User: This site asks a binder to do two jobs at once. Its strands offer greasy and aromatic side chains beside polar ones, with acidic groups close by, so a binder has to fill the nonpolar ground snugly and still satisfy charges and hydrogen bonds. The target is a DUF3168 domain-containing protein, and the binder is a small helical protein. Here are the sequences.

Target: MIEIHLNTRLAPLVDGRLYPGVAPEGAAKPYLVYTVVSQPQSFTLSGPDGGGDANVQVTCWSDDHVEALQTAQALLEEATRSGAEGFGCAGAQRVPDDHDAGLYGIGWEFTLTPLE
Starting binder, our first template: QNDFLDQLPPEIQPYYERLYRYYYLYKYYPEDFSEDDVESYEELAEELFERFPRSRMVRQLRRQIRFILRVIRRRFQ

Predicted complex (target, then binder):
């Protein structure tokens, strides 16, 4: 299950502050939030997104802009690291940055391929 | 983690529960997920966004939901 590998590989980047969907109010910074949308494998579905892959958005939030940038870079490096366990990365796209009320959100959309 | 719903403001909890049911349907029963479900999901999400436009938590949900919609809609192109 890709969520287990996301937790194992990404949580250490943020001292365990990895949350599915949204973070609780008052969460310590920096933290990561993630959303997984798996594509169903089908004989007749489109080829561009690759059957069986997962589309995953991960956003780093911090009240320090440099910290958010550095954490998002570490996220990219870990998600794309060659030979890593659980999944490989077939693509990454930067999501538009967010800044509101002193929080900086910097994120990536990944196409991840589960490994057997 | 399972307690996340209980951490949401009470006025947002019913929206999150309903939105999560669409996500659950797509995740576990994608062959039963229809274009009408996409439209209903988007309609419900827009109601939440209009109702709580300045909530930090709803802003984070908007980012999540727009990503989910973008991915799911590729299936119906």
């Amino acid at each position: 299950m890709i969520e287990i590998h996301l937790n194992t590989r990404l949580a250490p980047l943020v001292d365990g502050r990895l949350y599915p969907g949204v973070a609780p109010e008052g969460a310590a910074k920096p933290y990561l939030v993630y959303t997984v949308v798996s594509q169903p494998q089908s004989f007749t579905l489109s080829g561009p997104d690759g059957g069986g892959d997962a589309n995953v958005q991960v956003t780093c939030w911090s009240d320090d802009h440099v910290e958010a940038l550095q954490t998002a870079q570490a996220l990219l490096e870990e998600a794309t690291r060659s030979g890593a366990e659980g999944f490989g990365c077939a693509g990454a796209q930067r999501v538009p940055d967010d800044h509101d009320a002193g929080l900086y959100g910097i994120g990536w959309e990944f196409t991840l391929t589960p490994l057997e | 983690q399972n307690d996340f719903l209980d951490q949401l403001p009470p006025e947002i909890q019913p929206y999150y529960e309903r939105l999560y049911r669409y996500y659950y349907l797509y995740k576990y029963y994608p062959e039963d997920f229809s274009e009408d479900d996409v439209e209903s999901y988007e309609e419900l999400a827009e109601e939440l966004f209009e109702r709580f436009p300045r909530s930090r938590m709803v802003r984070q949900l908007r980012r999540q939901i727009r990503f989910i919609l973008r991915v799911i809609r590729r299936r119906f192109q």

How far can we trust what you say about changes to it?

Expert: Treat it all as prediction. The structures are models, and the effects come from computed interface scores, not from experiments. Whether any of these designs really binds is unknown.

User: Start with Gln60Trp. Gln60 is on the binder's third helix and hydrogen-bonds to the target's Tyr31. Does the substitution hurt or help binding?

Expert: Hurts, by a large predicted margin, so the template stays as it is. The model doesn't place this candidate reliably, so there are no new contacts to read. Trp is much bulkier than Gln, and probably doesn't fit where a slimmer polar side chain did.

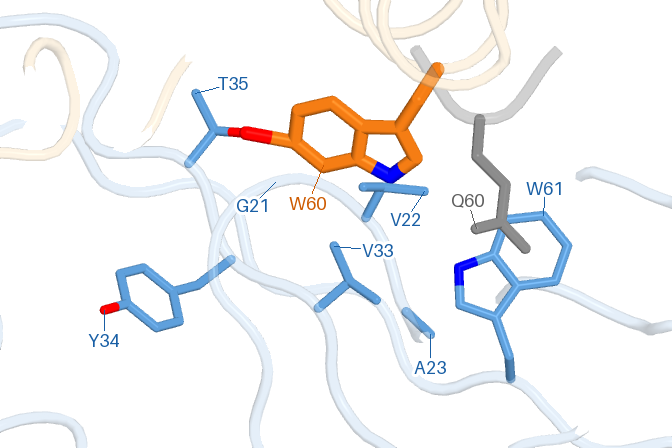
Gln60Trp, with the old side chain in gray, the new one in orange and target residues including Val22, Thr35 and Trp61 in blue. Here and below, any dashes link polar atoms that lie close in one sampled model; the description keeps to bonds found in a majority of the models.

User: Next is Arg59Tyr, one position earlier on that helix. Arg59 lies against the target's Asp100 and forms a salt bridge with it. Explain briefly how the change affects binding.

Expert: It leaves predicted binding about as it was, and the template is kept. Tyr59 still touches Asp100 and hydrogen-bonds to the target's Asp98, while the binder's Arg56 loses its salt bridge to the target's Glu25. A polar aromatic residue may make up for the missing charge here.

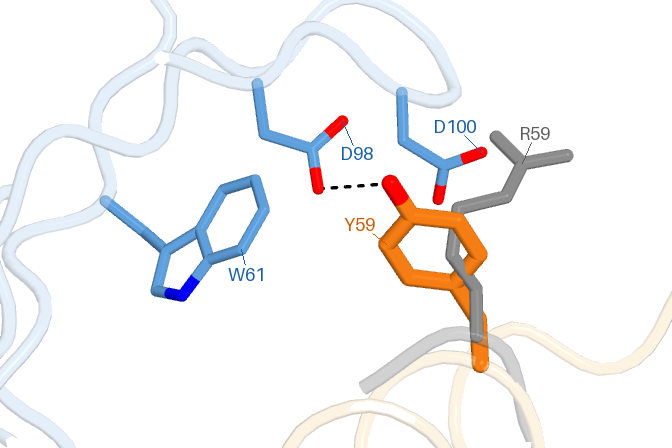
Arg59Tyr beside the target's Trp61, Asp98 and Asp100.

User: Pro30 sits in the loop after the first helix, against the target's Pro40. Can I order Pro30Thr without worrying about losing binding?

Expert: No, predicted binding drops plainly, and Pro30 stays in the template. The candidate's pose is too uncertain to show what Thr30 touches. Thr is more polar than Pro, so it may be a poorer partner for the target's proline.

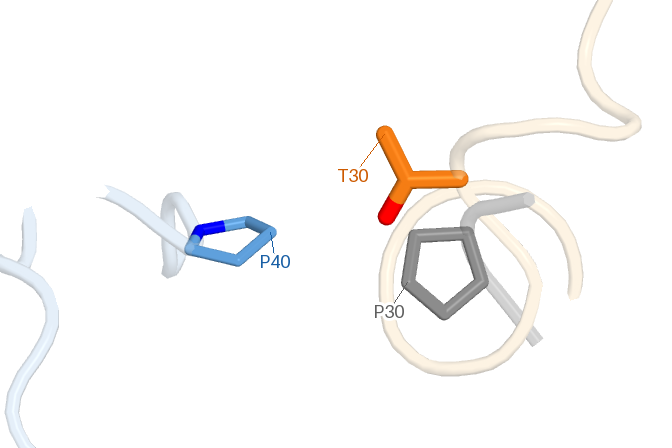
Pro30Thr facing the target's Pro40.

User: Now Ile72Gln, on the third helix. Ile72 only grazes the target's Val37. Hurt or help?

Expert: Hurts, and the predicted loss is large. The template is unchanged. No dependable pose comes out, and so slight a contact doesn't explain such a drop. Swapping a greasy side chain for a polar one might disturb the binder itself, but that is a guess.

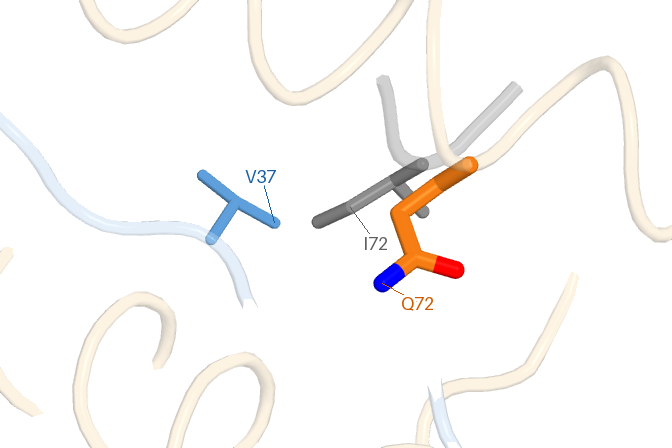
Ile72Gln laid onto the template's pose, near the target's Val37.

User: What about its neighbor? Val71 touches the target's Val37 and Asn55. What does Val71Arg do?

Expert: It erodes predicted binding badly, so Val71 stays. The model gives no trustworthy contacts for Arg71. A likely reason is that Arg is both far larger than Val and charged, in a spot that held a compact nonpolar side chain.

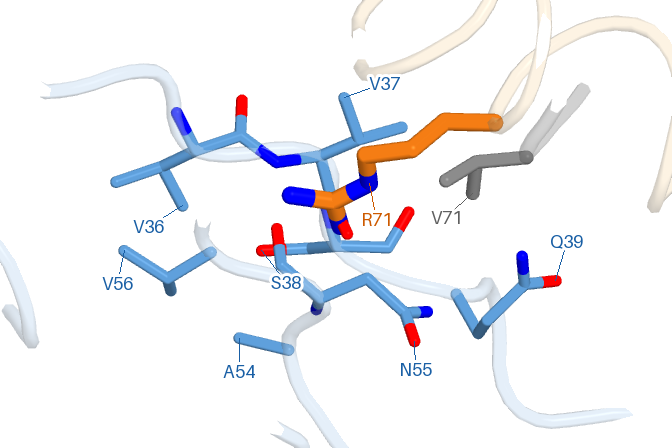
Val71Arg laid onto the template's pose, with the target's Val37, Gln39 and Asn55 among the residues drawn.

User: Ile68, also on the third helix, rests on the target's Thr35 and Val37. Can I order Ile68Trp safely?

Expert: No, a large drop in binding is predicted, and the template keeps Ile68. Trp68 has no reliably modelled position. It is nonpolar like Ile, so size is the likelier problem: the wide ring system may not fit.

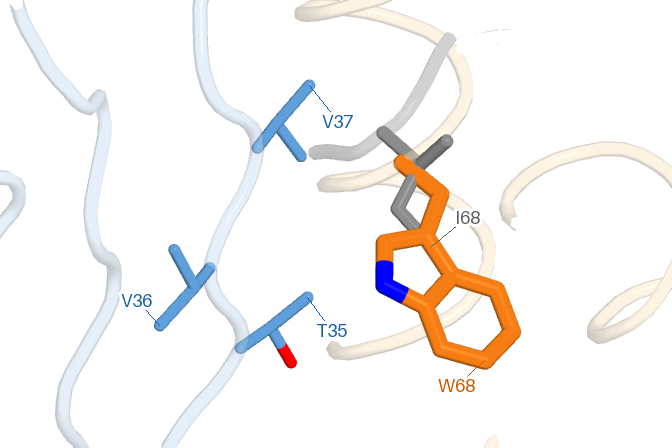
Ile68Trp laid onto the template's pose, near the target's Thr35, Val36 and Val37.

User: Arg63, midway along the third helix, hydrogen-bonds to the target's Thr59 and to the backbone of its Pro96. Does Arg63His hurt or help?

Expert: Helps, with a large predicted gain, so His63 is carried forward in a new template. His63 touches the target's Trp61 and Asp98 and hydrogen-bonds to Asp98. An aromatic, polar ring plausibly suits that pair. Other contacts shift too: the binder's Phe4 now reaches the target's Pro20 and Gly21 as well as Val22, and Lys27 pairs backbone to backbone with Gln41. In exchange, Arg59 loses its salt bridge to Asp100.

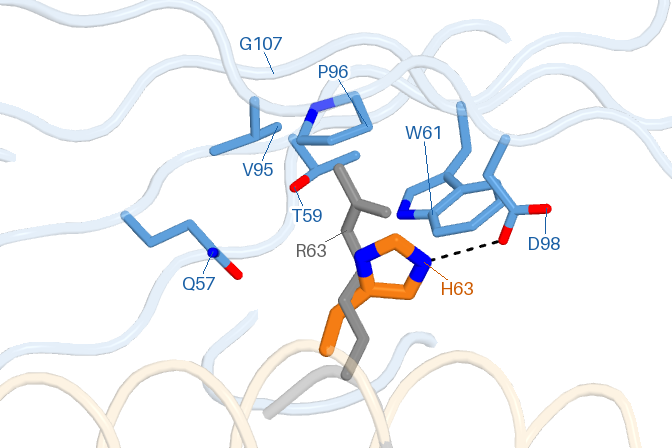
Arg63His with the target's Thr59, Trp61, Pro96 and Asp98.

User: On that new template, take Arg75Phe, near the end of the third helix. Arg75 touches the target's Pro40. How does binding change?

Expert: It stays about level by prediction, so the substitution isn't adopted. Phe75 also touches Pro40. Keeping that nonpolar contact may be why little changes.

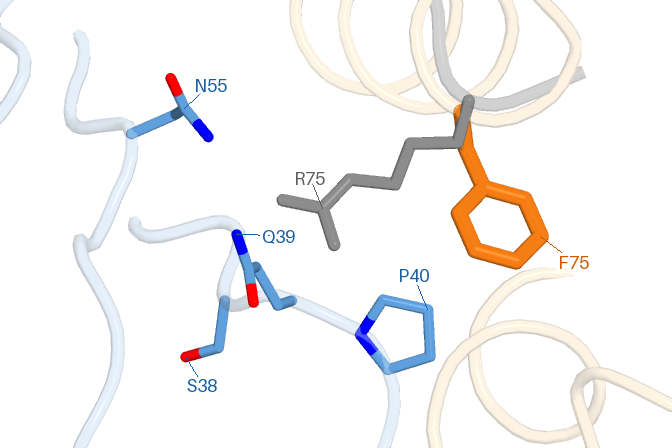
Arg75Phe with the target's Ser38, Gln39, Pro40 and Asn55.

User: Lys27, on the first helix, hydrogen-bonds to the target's Ser38, and its backbone pairs with that of Gln41. Arg carries the same charge, so can I order Lys27Arg without worry?

Expert: No, predicted binding falls a long way, and Lys27 is kept. Arg27 still hydrogen-bonds to Ser38, and it adds a salt bridge to the target's Glu3 and contact with Val36. But the backbone pairing with Gln41 goes, and Phe4 leaves the target's Pro20 and Gly21. The larger Arg may shift how the binder sits, so its new salt bridge comes at a cost.

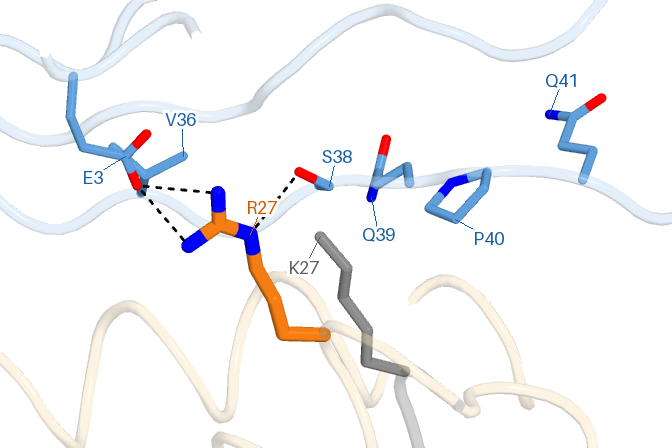
Lys27Arg with the target's Glu3, Val36, Ser38 and Gln41.

User: Then Phe4 itself, in the loop near the binder's start, touching the target's Pro20, Gly21 and Val22. Does Phe4Met hurt or help?

Expert: Hurts, plainly though not drastically, according to the prediction. Phe4 stays in the template. Met4 keeps Gly21 and Val22 but loses Pro20, which may account for the decline. The binder's Tyr23 gains contacts with the target's Val36 and Val37, evidently without making up the difference.

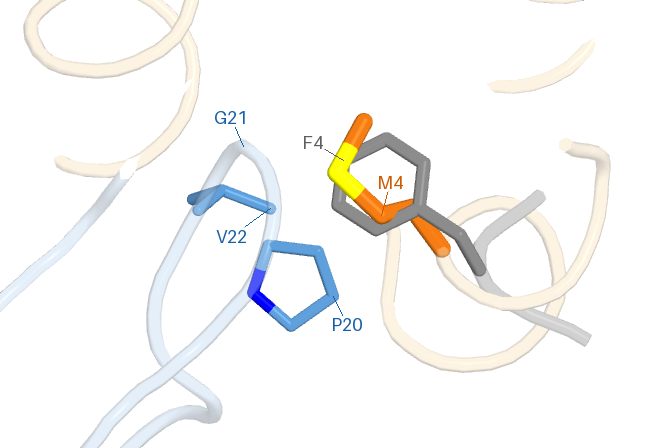
Phe4Met with the target's Pro20, Gly21 and Val22.

User: Back to Val71, still against the target's Val37 and Asn55. Leu is nonpolar and only slightly larger. What does Val71Leu do?

Expert: It erodes predicted binding severely, and Val71 remains. Again the pose is too unsure to give contacts. Since Leu keeps the nonpolar character, tight limits on size or shape are the likelier explanation.

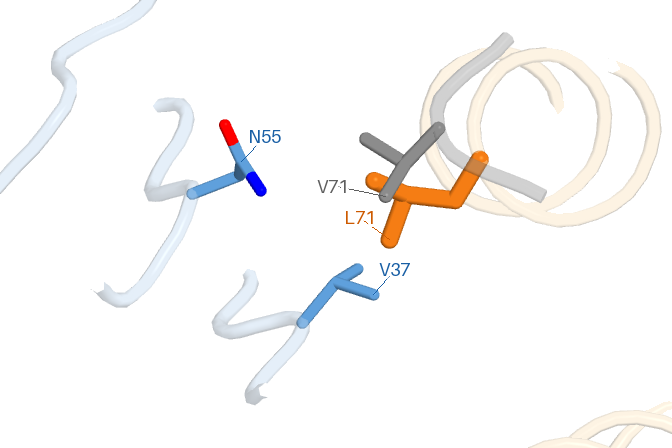
Val71Leu laid onto the template's pose, beside the target's Val37 and Asn55.

User: Gln7 is in the same loop as Phe4 and has no steady contact with the target. Can I order Gln7Arg without losing binding?

Expert: Yes, binding is predicted to improve, and by a lot, so Arg7 joins His63 in the template. Arg7 hydrogen-bonds to the backbone of the target's Pro20 and Val22 and touches Pro24. Its longer side chain probably reaches what Gln7 couldn't. The binder's Leu8 also meets Val22, while Ile68 gives up Val37.

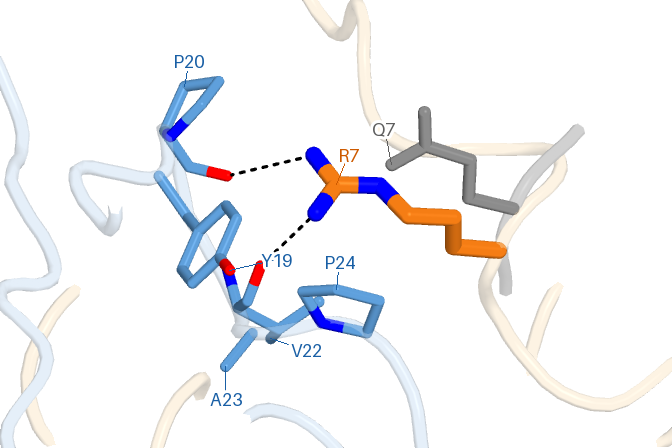
Gln7Arg with the target's Pro20, Val22 and Pro24.

User: With the template changed, try Lys27Arg again. Lys27 still hydrogen-bonds to Ser38 and pairs through its backbone with Gln41. Hurt or help now?

Expert: Hurts, again with a large predicted loss, so Lys27 stays. Arg27 bridges to the target's Glu3 and touches Val36, but both of Lys27's hydrogen bonds are gone. So are Arg7's to the backbone of Pro20 and Val22. As before, the bulkier side chain may be moving the binder out of a better position.

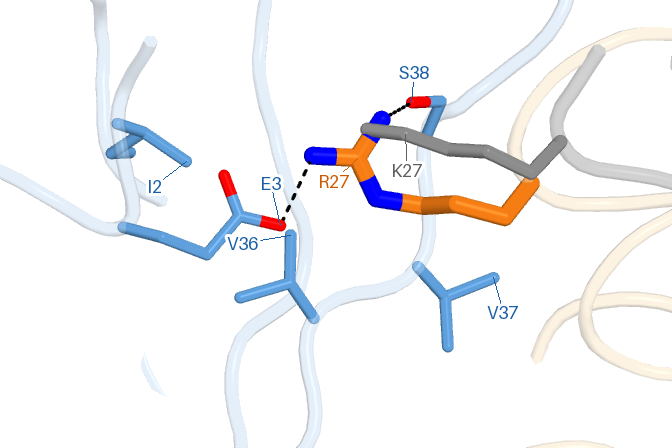
Lys27Arg, with the old binder laid onto the new pose, near the target's Glu3, Val36 and Ser38.

User: And Phe4Met on this template? Phe4 still covers Pro20, Gly21 and Val22. Describe the effect briefly.

Expert: Predicted binding stays about as it is, and the template keeps Phe4. This time Met4 touches all three target residues, Pro20 included. That fits the idea that covering the whole patch matters more here than having a ring.

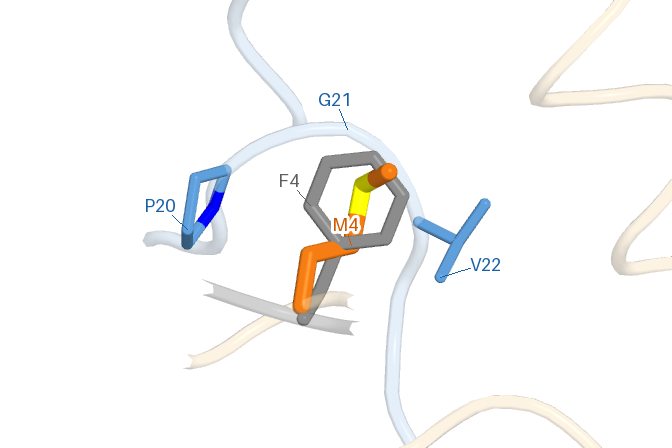
Phe4Met in the Arg7 template, with the target's Pro20, Gly21 and Val22.

User: Arg75 now hydrogen-bonds to the backbone of the target's Ser38 and touches Gln39. Can I order Arg75Phe in this setting?

Expert: No, binding is predicted to drop plainly, and Arg75 is retained. Phe75 goes back to touching Pro40, and its side chain can't replace the hydrogen bond to Ser38, a likely part of the loss. The binder's Arg56 also loses a hydrogen bond to the backbone of Pro24.

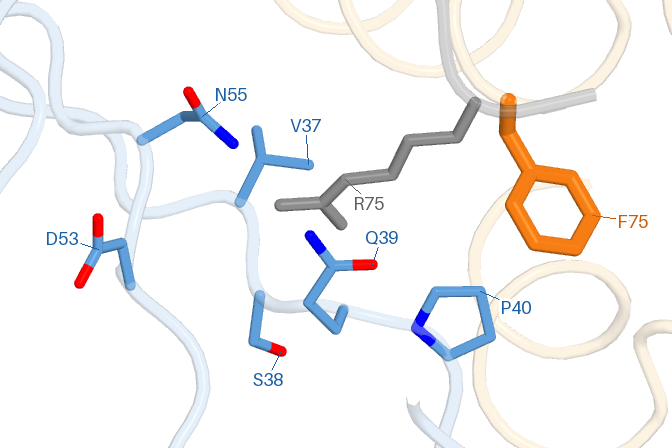
Arg75Phe in the Arg7 template, with the target's Ser38, Gln39 and Pro40.

User: Arg59 has more to do now: a salt bridge with the target's Asp98, hydrogen bonds to the backbone of Asp100 and Leu103, and contact with Trp61. Does Arg59Gln hurt or help?

Expert: Hurts, with a large predicted loss, so Arg59 stays. Gln59 keeps only a hydrogen bond to Asp100. It brings neither Arg's charge nor an aromatic ring, which may leave it short beside these acids. Arg7's contact with Pro24 and Leu8's with Val22 disappear as well.

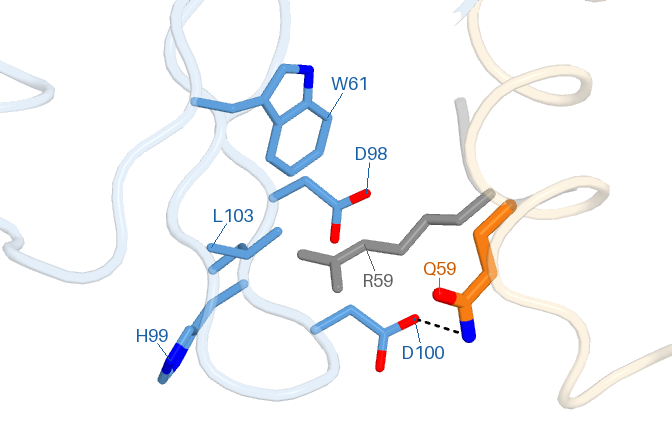
Arg59Gln with the target's Trp61, Asp98, Asp100 and Leu103.

User: One more for Phe4, which still covers Pro20, Gly21 and Val22: His keeps a ring but adds polarity. How does Phe4His change binding?

Expert: It erodes predicted binding heavily, and the template is unchanged. His4 touches Pro20 and hydrogen-bonds to its backbone, but loses Gly21 and Val22. A polar ring probably suits this nonpolar patch less well. Arg7's backbone hydrogen bonds vanish too.

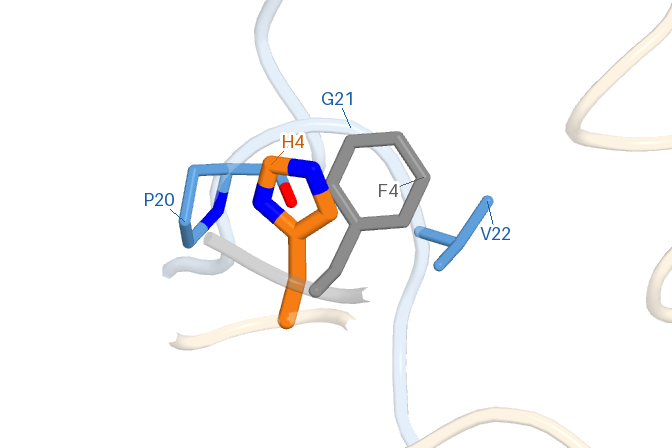
Phe4His with the target's Pro20, Gly21 and Val22.

User: So which design comes out best, and what does this target want from a binder?

Expert: The best is the starting binder with Arg63His and Gln7Arg, predicted to bind far better than the start.

Best design: QNDFLDRLPPEIQPYYERLYRYYYLYKYYPEDFSEDDVESYEELAEELFERFPRSRMVRQLRHQIRFILRVIRRRFQ

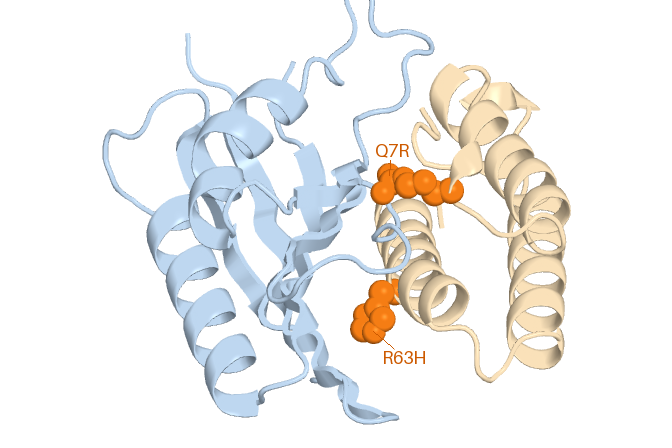
The whole complex, target in pale blue and binder in pale orange, with the side chains that differ from the start as orange spheres.

The predictions favor a close nonpolar fit along the third helix, where Val71 and Ile68 meet the target's strands. Avoid bulk there: even Leu at 71 fares badly. Keep Ile72 nonpolar and Gln60 slim and polar, though Ile72's role isn't explained by its contacts.

Near the target's Trp61 and Asp98, His is favored at 63. At 59, Arg is the safe choice; Tyr held level in the original template, while Gln did poorly in the later one.

In the first loop, position 4 needs a nonpolar side chain covering Pro20, Gly21 and Val22. Phe is the steadier choice, Met depends on the template, and polar His is best avoided. At 7, a long Arg that reaches the target's backbone is favored.

At the other edge, keep Pro30 against Pro40, and Lys27 rather than Arg, since matching charge alone didn't preserve the fit in either template. Arg75 matters more once it bonds to Ser38. The broader lesson is to judge a substitution by the contacts it disturbs elsewhere as well as those it makes, and to recheck it when the template changes.